Single changes to a minibinder against a Microgenomates macro domain protein

The target is a macro domain-containing protein from the Microgenomates group.

Target sequence: MKGDLTRTASVDAIVTLINSEGAWFGGVDGAIQRVAGGQYHAQAGEVLNSKGLRNGQVVVAKGNRGNHRGSFDDVIFVVDDLKSPLGELVYTACKTAKREGYGSIAFPLMRTGVMLGAVEPDVKAVVKEMRKGFDRFTAEGQTDMEIYVVVYAEPEAVKMLSASMKLIES

Starting binder sequence: SPEDDEPFPFPTVVLYISPGGRPAVYPISNRRTEQLFHEVIALLRRLRRSRDPAERERLKAAIRAVDAELRARGGVEGSNLVD

The predicted pose of the binder on its target:
Amino acid sequence: MKGDLTRTASVDAIVTLINSEGAWFGGVDGAIQRVAGGQYHAQAGEVLNSKGLRNGQVVVAKGNRGNHRGSFDDVIFVVDDLKSPLGELVYTACKTAKREGYGSIAFPLMRTGVMLGAVEPDVKAVVKEMRKGFDRFTAEGQTDMEIYVVVYAEPEAVKMLSASMKLIES
Amino acid sequence: SPEDDEPFPFPTVVLYISPGGRPAVYPISNRRTEQLFHEVIALLRRLRRSRDPAERERLKAAIRAVDAELRARGGVEGSNLVD
């Protein structure tokens, strides 16, 4: 299973970034569609078609893991047109998840692959920004929400994220 | 089962951030480690819901045992979480 965010952790929601243009192919979008078909992206598409999507907007797409092959119920789509620091988008996703009452969420390693370098220059910078988002969220109060980061074959990223979380704990 | 020890072609590493903020790193490199990961998460969820001190201690012991097994099977180098 190739770093499959959709099946590795059994969670209430998974988080992914989408553009405001409706070009939702490959990567995490593809992984979701392989396990669940179009049912989640159709909900984001409904918002795009009726109101448009803007950078930093969140669309919570509802579902049920009993109806597909993934091990998640909902998808938190955060609109990312590469205009904000990644940490702001991570923070927004965490706040949305808390507001929805989720007990568990999972993140991919964001803005990697073809997007790497567009805003954060490298994987190290991506990890630092994701940490800033988690740190900001946890600094605002105690949460009992489980947070997972699913990392495919990126040992440097795992080390950096682990160090970030240890500092929060202390 | 010996098939459960066969490596996945493309393994995953999961960083789990517990509600208490303590991170844990789980290599998911074969079916055995996948099973152990799901078991430890199920135990952690039970611990979170438990209000019985005796049950909580039994669950903590079970979690330590599964975590130790994951570490013994781990393919993740560099468990140093501080630079």

All structures and binding effects described here are computed predictions, not measurements.

Candidate 1. Put simply, changing G to A at binder position 20 leaves predicted binding about where it was. Neither residue makes a lasting target contact from this loop. The pose shifts, bringing binder F8 against target K2 and binder F37 against target T8, while binder P19 leaves target D144. The starting design remains the incumbent.

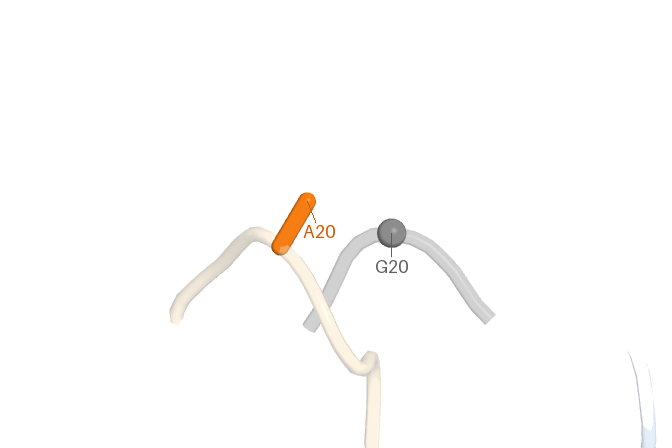
G to A at position 20, with the old binder laid onto the new pose and no target residue near enough to draw; close-ups show the old side chain in gray, the new in orange and target residues in blue. Only one of the repeated predictions is pictured each time, with dashes for its possible hydrogen bonds; a bond that most other predictions lack is treated as absent in the text.

Candidate 2. For I to L at position 17, the predicted direction of binding is essentially flat. In the binder's first strand, I17 lies against target I147 and shares a backbone hydrogen bond with it. Leucine keeps both interactions and also reaches target F134. The site appears to accept either hydrophobic shape, and the incumbent stays.

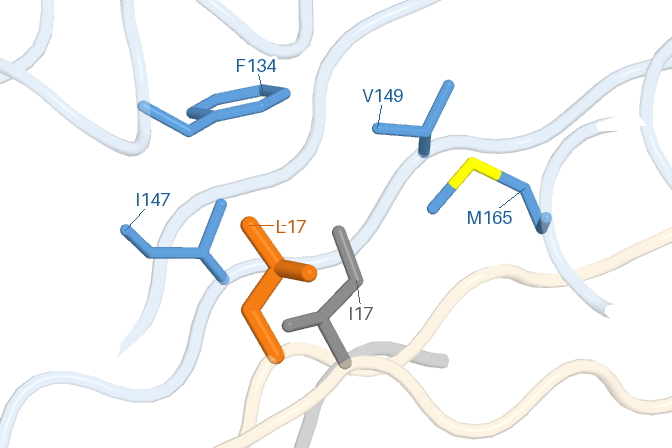
I to L at position 17, with target F134, I147, V149 and M165.

Candidate 3. With L to N at position 15, the binder is expected to come out far behind the incumbent. L15, also in the first strand, pairs its backbone with target V149 and rests its side chain on target V149, L161 and M165. With asparagine, no reliable bound structure emerges. A polar amide is probably a poor fit for this nonpolar patch, where it would shed water with little compensation.

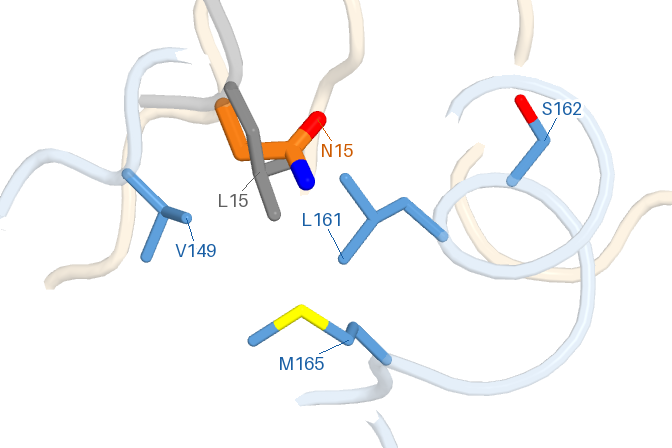
L to N at position 15, with target V149, L161, S162 and M165.

Candidate 4. Under V to P at position 14, predicted binding is severely impaired. V14 touches target Y148 and sits between binder V13 and L15, whose backbones bond to the target's strand. The proline variant cannot be placed on the target with confidence. Proline lacks an amide hydrogen and restricts the backbone, so it likely distorts the strand that makes this pairing.

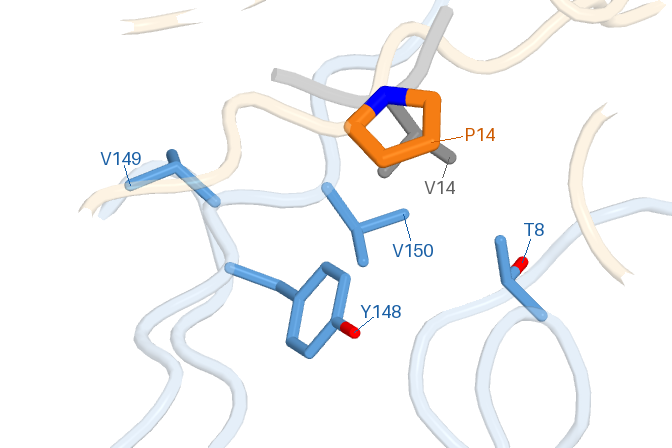
V to P at position 14, with target T8, Y148, V149 and V150.

Candidate 5. When Y to F at position 26 is introduced, predicted binding improves greatly. The position lies in the binder's second strand, and neither ring is in sustained contact with the target, so the contacts do not explain the gain. Removing the hydroxyl may suit the binder's own packing. This candidate becomes the incumbent.

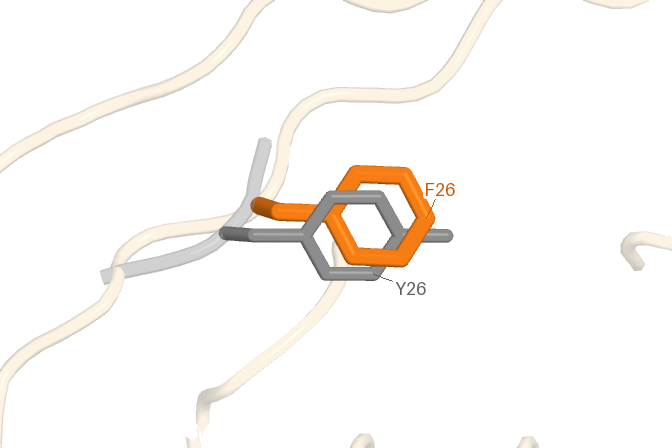
Y to F at position 26, with no target residue near enough to draw.

Candidate 6. In short, L to T at position 15 is predicted to make the binder hold the target far less tightly. Threonine keeps the backbone hydrogen bond to target V149 but loses leucine's side-chain contact with it. Like asparagine, it is smaller and more polar than leucine, which suggests that strand pairing needs the support of a substantial hydrophobic side chain here.

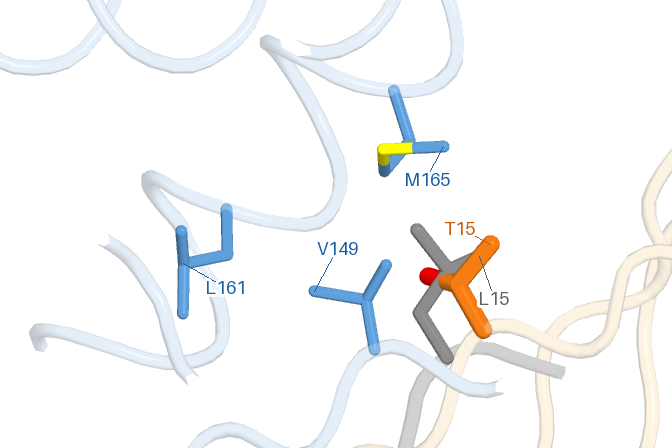
L to T at position 15, with target V149, L161 and M165.

Candidate 7. For I to Y at position 41, the predicted direction is steeply downward. I41 projects from the binder's first helix onto target Y148, and tyrosine yields no dependable model of the complex. A large, rigid ring may not fit the space that isoleucine fills between the helix and the target.

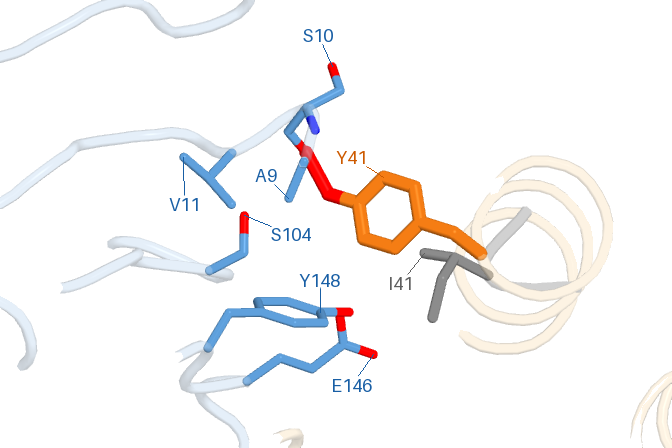
I to Y at position 41, with target A9, S10, V11, S104, E146 and Y148.

Candidate 8. With L to M at position 15, predicted binding comes out roughly level with the incumbent. Methionine retains the backbone bond and side-chain contact with target V149, and extends to target F134, L161 and M165. Set beside asparagine and threonine, it supports the view that this position needs hydrophobic bulk. The wider reach brings no clear advantage, so leucine stays.

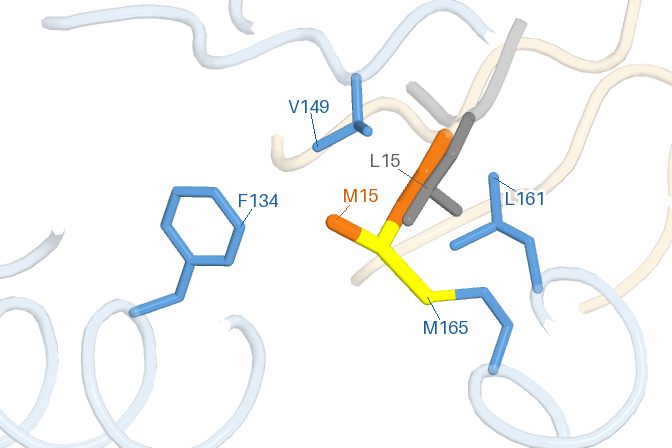
L to M at position 15, with target F134, V149, L161 and M165.

Candidate 9. Under P to H at position 19, computed binding is impaired. P19, in the loop after the first strand, sits against target D144 and E146. Histidine instead touches target T143 and hydrogen-bonds to its backbone, while binder R45 loses a hydrogen bond to target Y148. The new bond apparently does not make up for the lost interactions, and proline's rigidity may also help shape the loop.

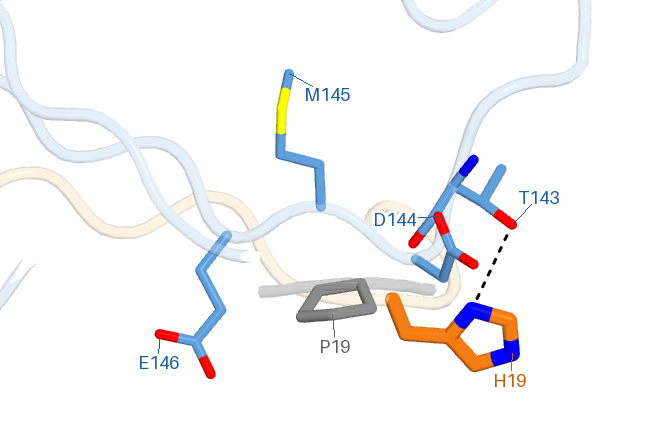
P to H at position 19, with target T143, D144, M145 and E146.

Candidate 10. When E to P at position 77 is introduced, predicted binding holds about steady. E77, in a loop near the binder's C-terminus, only grazes target S162 and M165, and proline makes no persistent contact. So marginal an interaction seems to cost little when removed. The incumbent keeps glutamate.

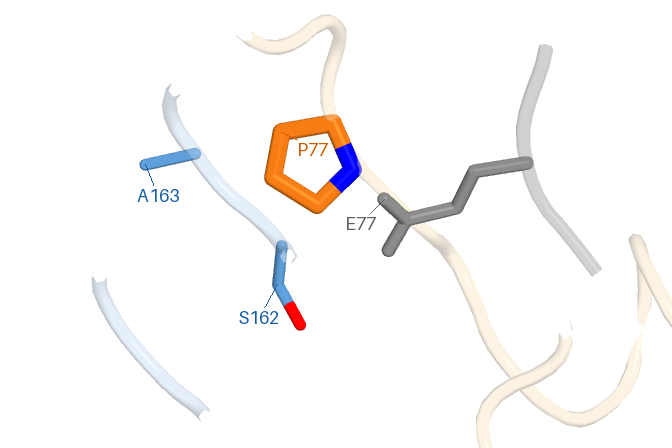
E to P at position 77, with the old binder laid onto the new pose, beside target S162 and A163.

Candidate 11. Put simply, P to I at position 27 makes the binder stick more tightly in the prediction. Neither residue at this second-strand position engages the target consistently. Elsewhere, binder L15 settles against target M165, and binder E77 forms a salt bridge with target K166. The effect is probably indirect, as isoleucine suits a strand better than proline does. This candidate, which also carries F26, is the new incumbent.

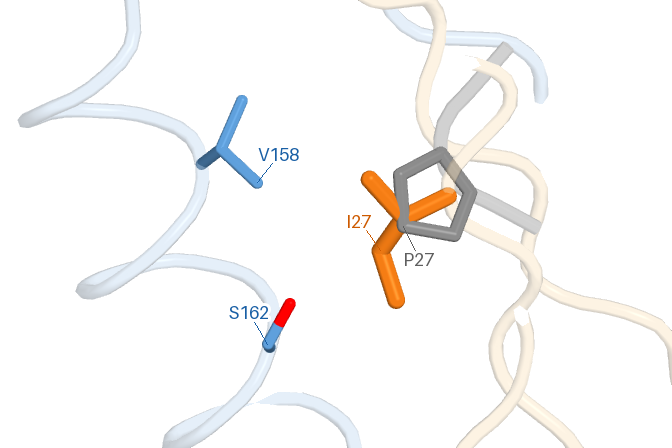
P to I at position 27, with target V158 and S162.

Candidate 12. For T to Q at position 12, the predicted direction is downward. T12, early in the first strand, lies against target G3. The longer glutamine instead contacts target T8 and V150 and hydrogen-bonds to T8. Meanwhile, binder F10 leaves target Y152, and the bridge from binder E77 to target K166 disappears. Accommodating the longer side chain may unsettle this end of the strand.

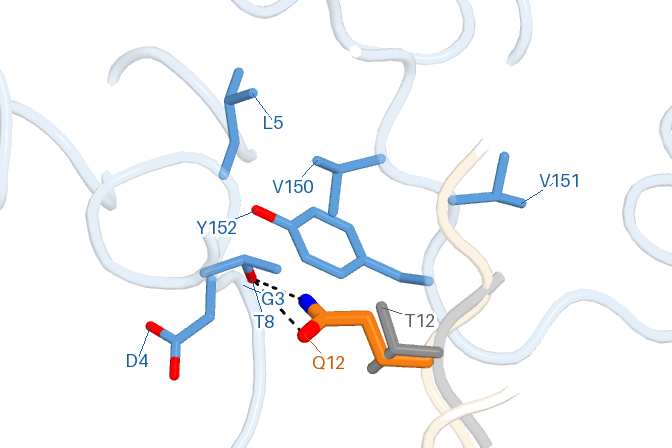
T to Q at position 12, with target G3, D4, L5, T8, V150, V151 and Y152.

Candidate 13. With I to F at position 41, the binder is expected to finish far behind the incumbent. Phenylalanine still touches target Y148 and adds target A9 and S10, but its neighbors rearrange. Binder F37 loses target Y148. Binder R45 loses its hydrogen bond to the target S10 backbone and its packing against target E146, and ends up near the like-charged target R65. New contacts from binder Y16 to target E146 and binder R48 to target G103 do not appear to compensate. Since tyrosine also fares badly, the likely problem is the bulk of the ring rather than a hydroxyl.

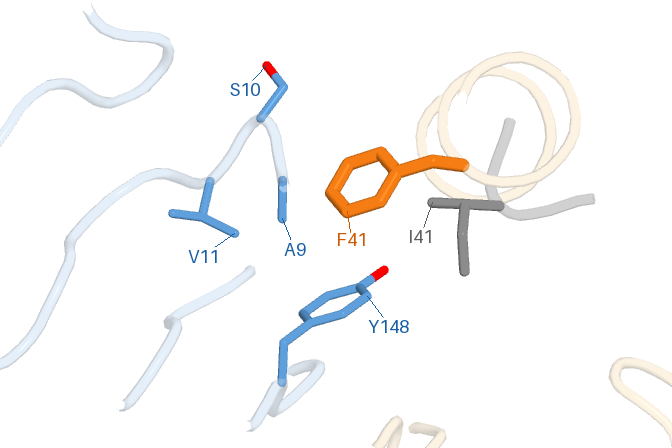
I to F at position 41, with target A9, S10, V11 and Y148.

Candidate 14. Under D to E at position 5, predicted binding is essentially preserved. The change keeps the negative charge in the binder's N-terminal loop, where neither residue stays in touch with the target. The incumbent is retained.

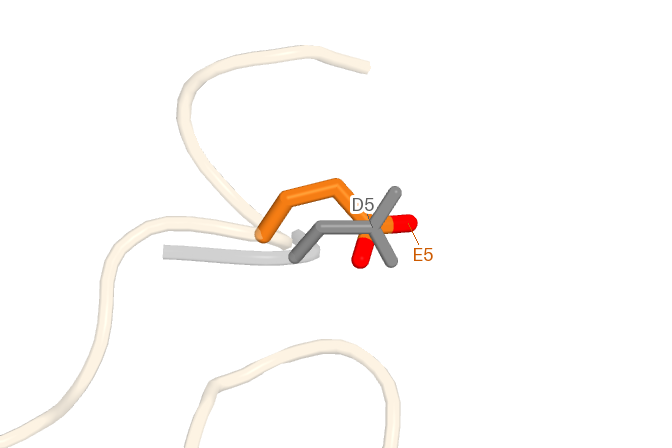
D to E at position 5, with no target residue near enough to draw.

Candidate 15. When P to Q at position 23 is introduced, predicted binding improves. P23, in the second strand, rests on target E169, whereas glutamine only brushes target D135, M165 and I168. Nearby, binder P19 gains a backbone hydrogen bond to target T143. Binder R48 trades its packing against target E146 for hydrogen bonds to the backbones of target G103 and D144, and binder E77 loses its bridge to target K166. Releasing proline's constraint may let the neighboring loop and helix settle better. This candidate becomes the incumbent.

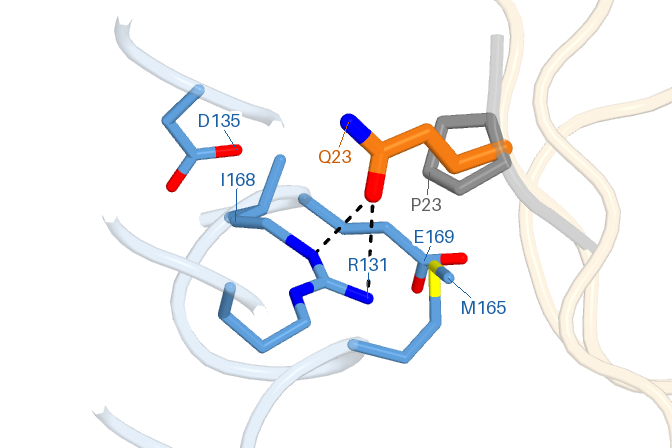
P to Q at position 23, with target R131, D135, M165, I168 and E169.

Candidate 16. In short, Q to K at position 23 leaves the binder's predicted grip much as before. Lysine turns glutamine's glancing contacts into a salt bridge with target D135 and packing against target M165 and I168, but binder R48 loses its bond to the target G103 backbone. The similar outcomes suggest that removing proline matters more than the particular contacts of its replacement. Glutamine stays.

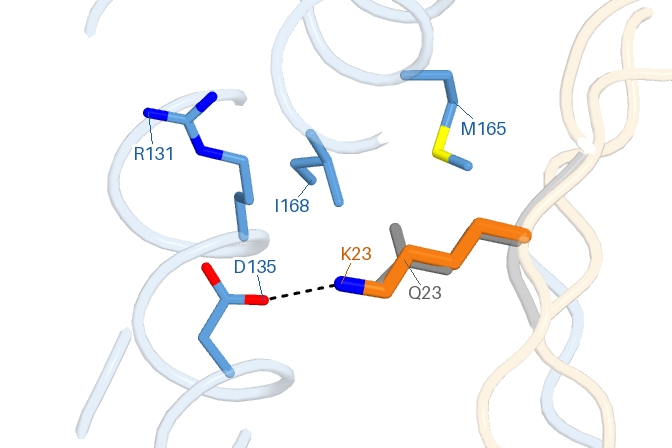
Q to K at position 23, with target R131, D135, M165 and I168.

The best design overall is candidate 15, which carries Y to F at position 26, P to I at position 27 and P to Q at position 23. It is predicted to bind far better than the starting design, and its interface is modelled with confidence.

Final binder sequence: SPEDDEPFPFPTVVLYISPGGRQAVFIISNRRTEQLFHEVIALLRRLRRSRDPAERERLKAAIRAVDAELRARGGVEGSNLVD

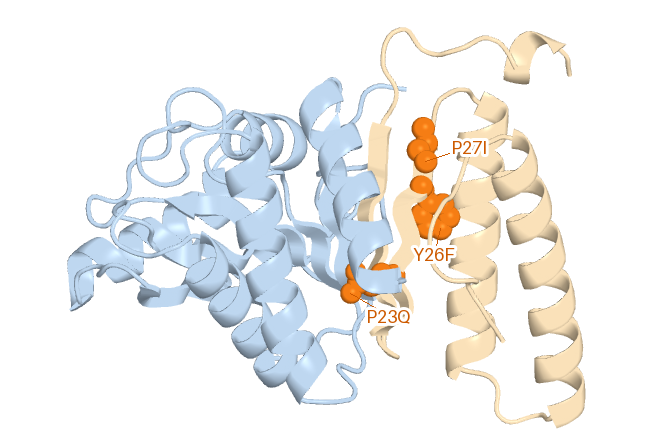
The whole final complex, with the target in pale blue, the binder in pale orange and the side chains that differ from the start as orange spheres.

The predictions favor a binder that pairs a strand with the target's own, with the backbones of binder V13, L15 and I17 bonded to target V151, V149 and I147. Position 15 needs a sizable hydrophobic side chain, leucine or methionine, for the patch around target V149 and L161, and position 17 accepts isoleucine or leucine. At the two ends of the strand, threonine is preferred to glutamine at position 12, and proline to histidine at position 19.

Target Y148 is covered by binder V14, Y16 and I41, and the compact isoleucine is favored at position 41. Binder R45 and R48 supply salt bridges to target E146 and hydrogen bonds to the target backbone, although neither is varied here. The predicted gains all come from the second strand, at positions with little or no direct contact: phenylalanine at 26, isoleucine at 27, and glutamine or, about equally, lysine at 23.

The predictions argue against proline at position 14, small polar residues at position 15 and aromatic rings at position 41. They also disfavor adding a contact at the cost of established ones, since a side chain that touches more of the target does not reliably improve predicted binding.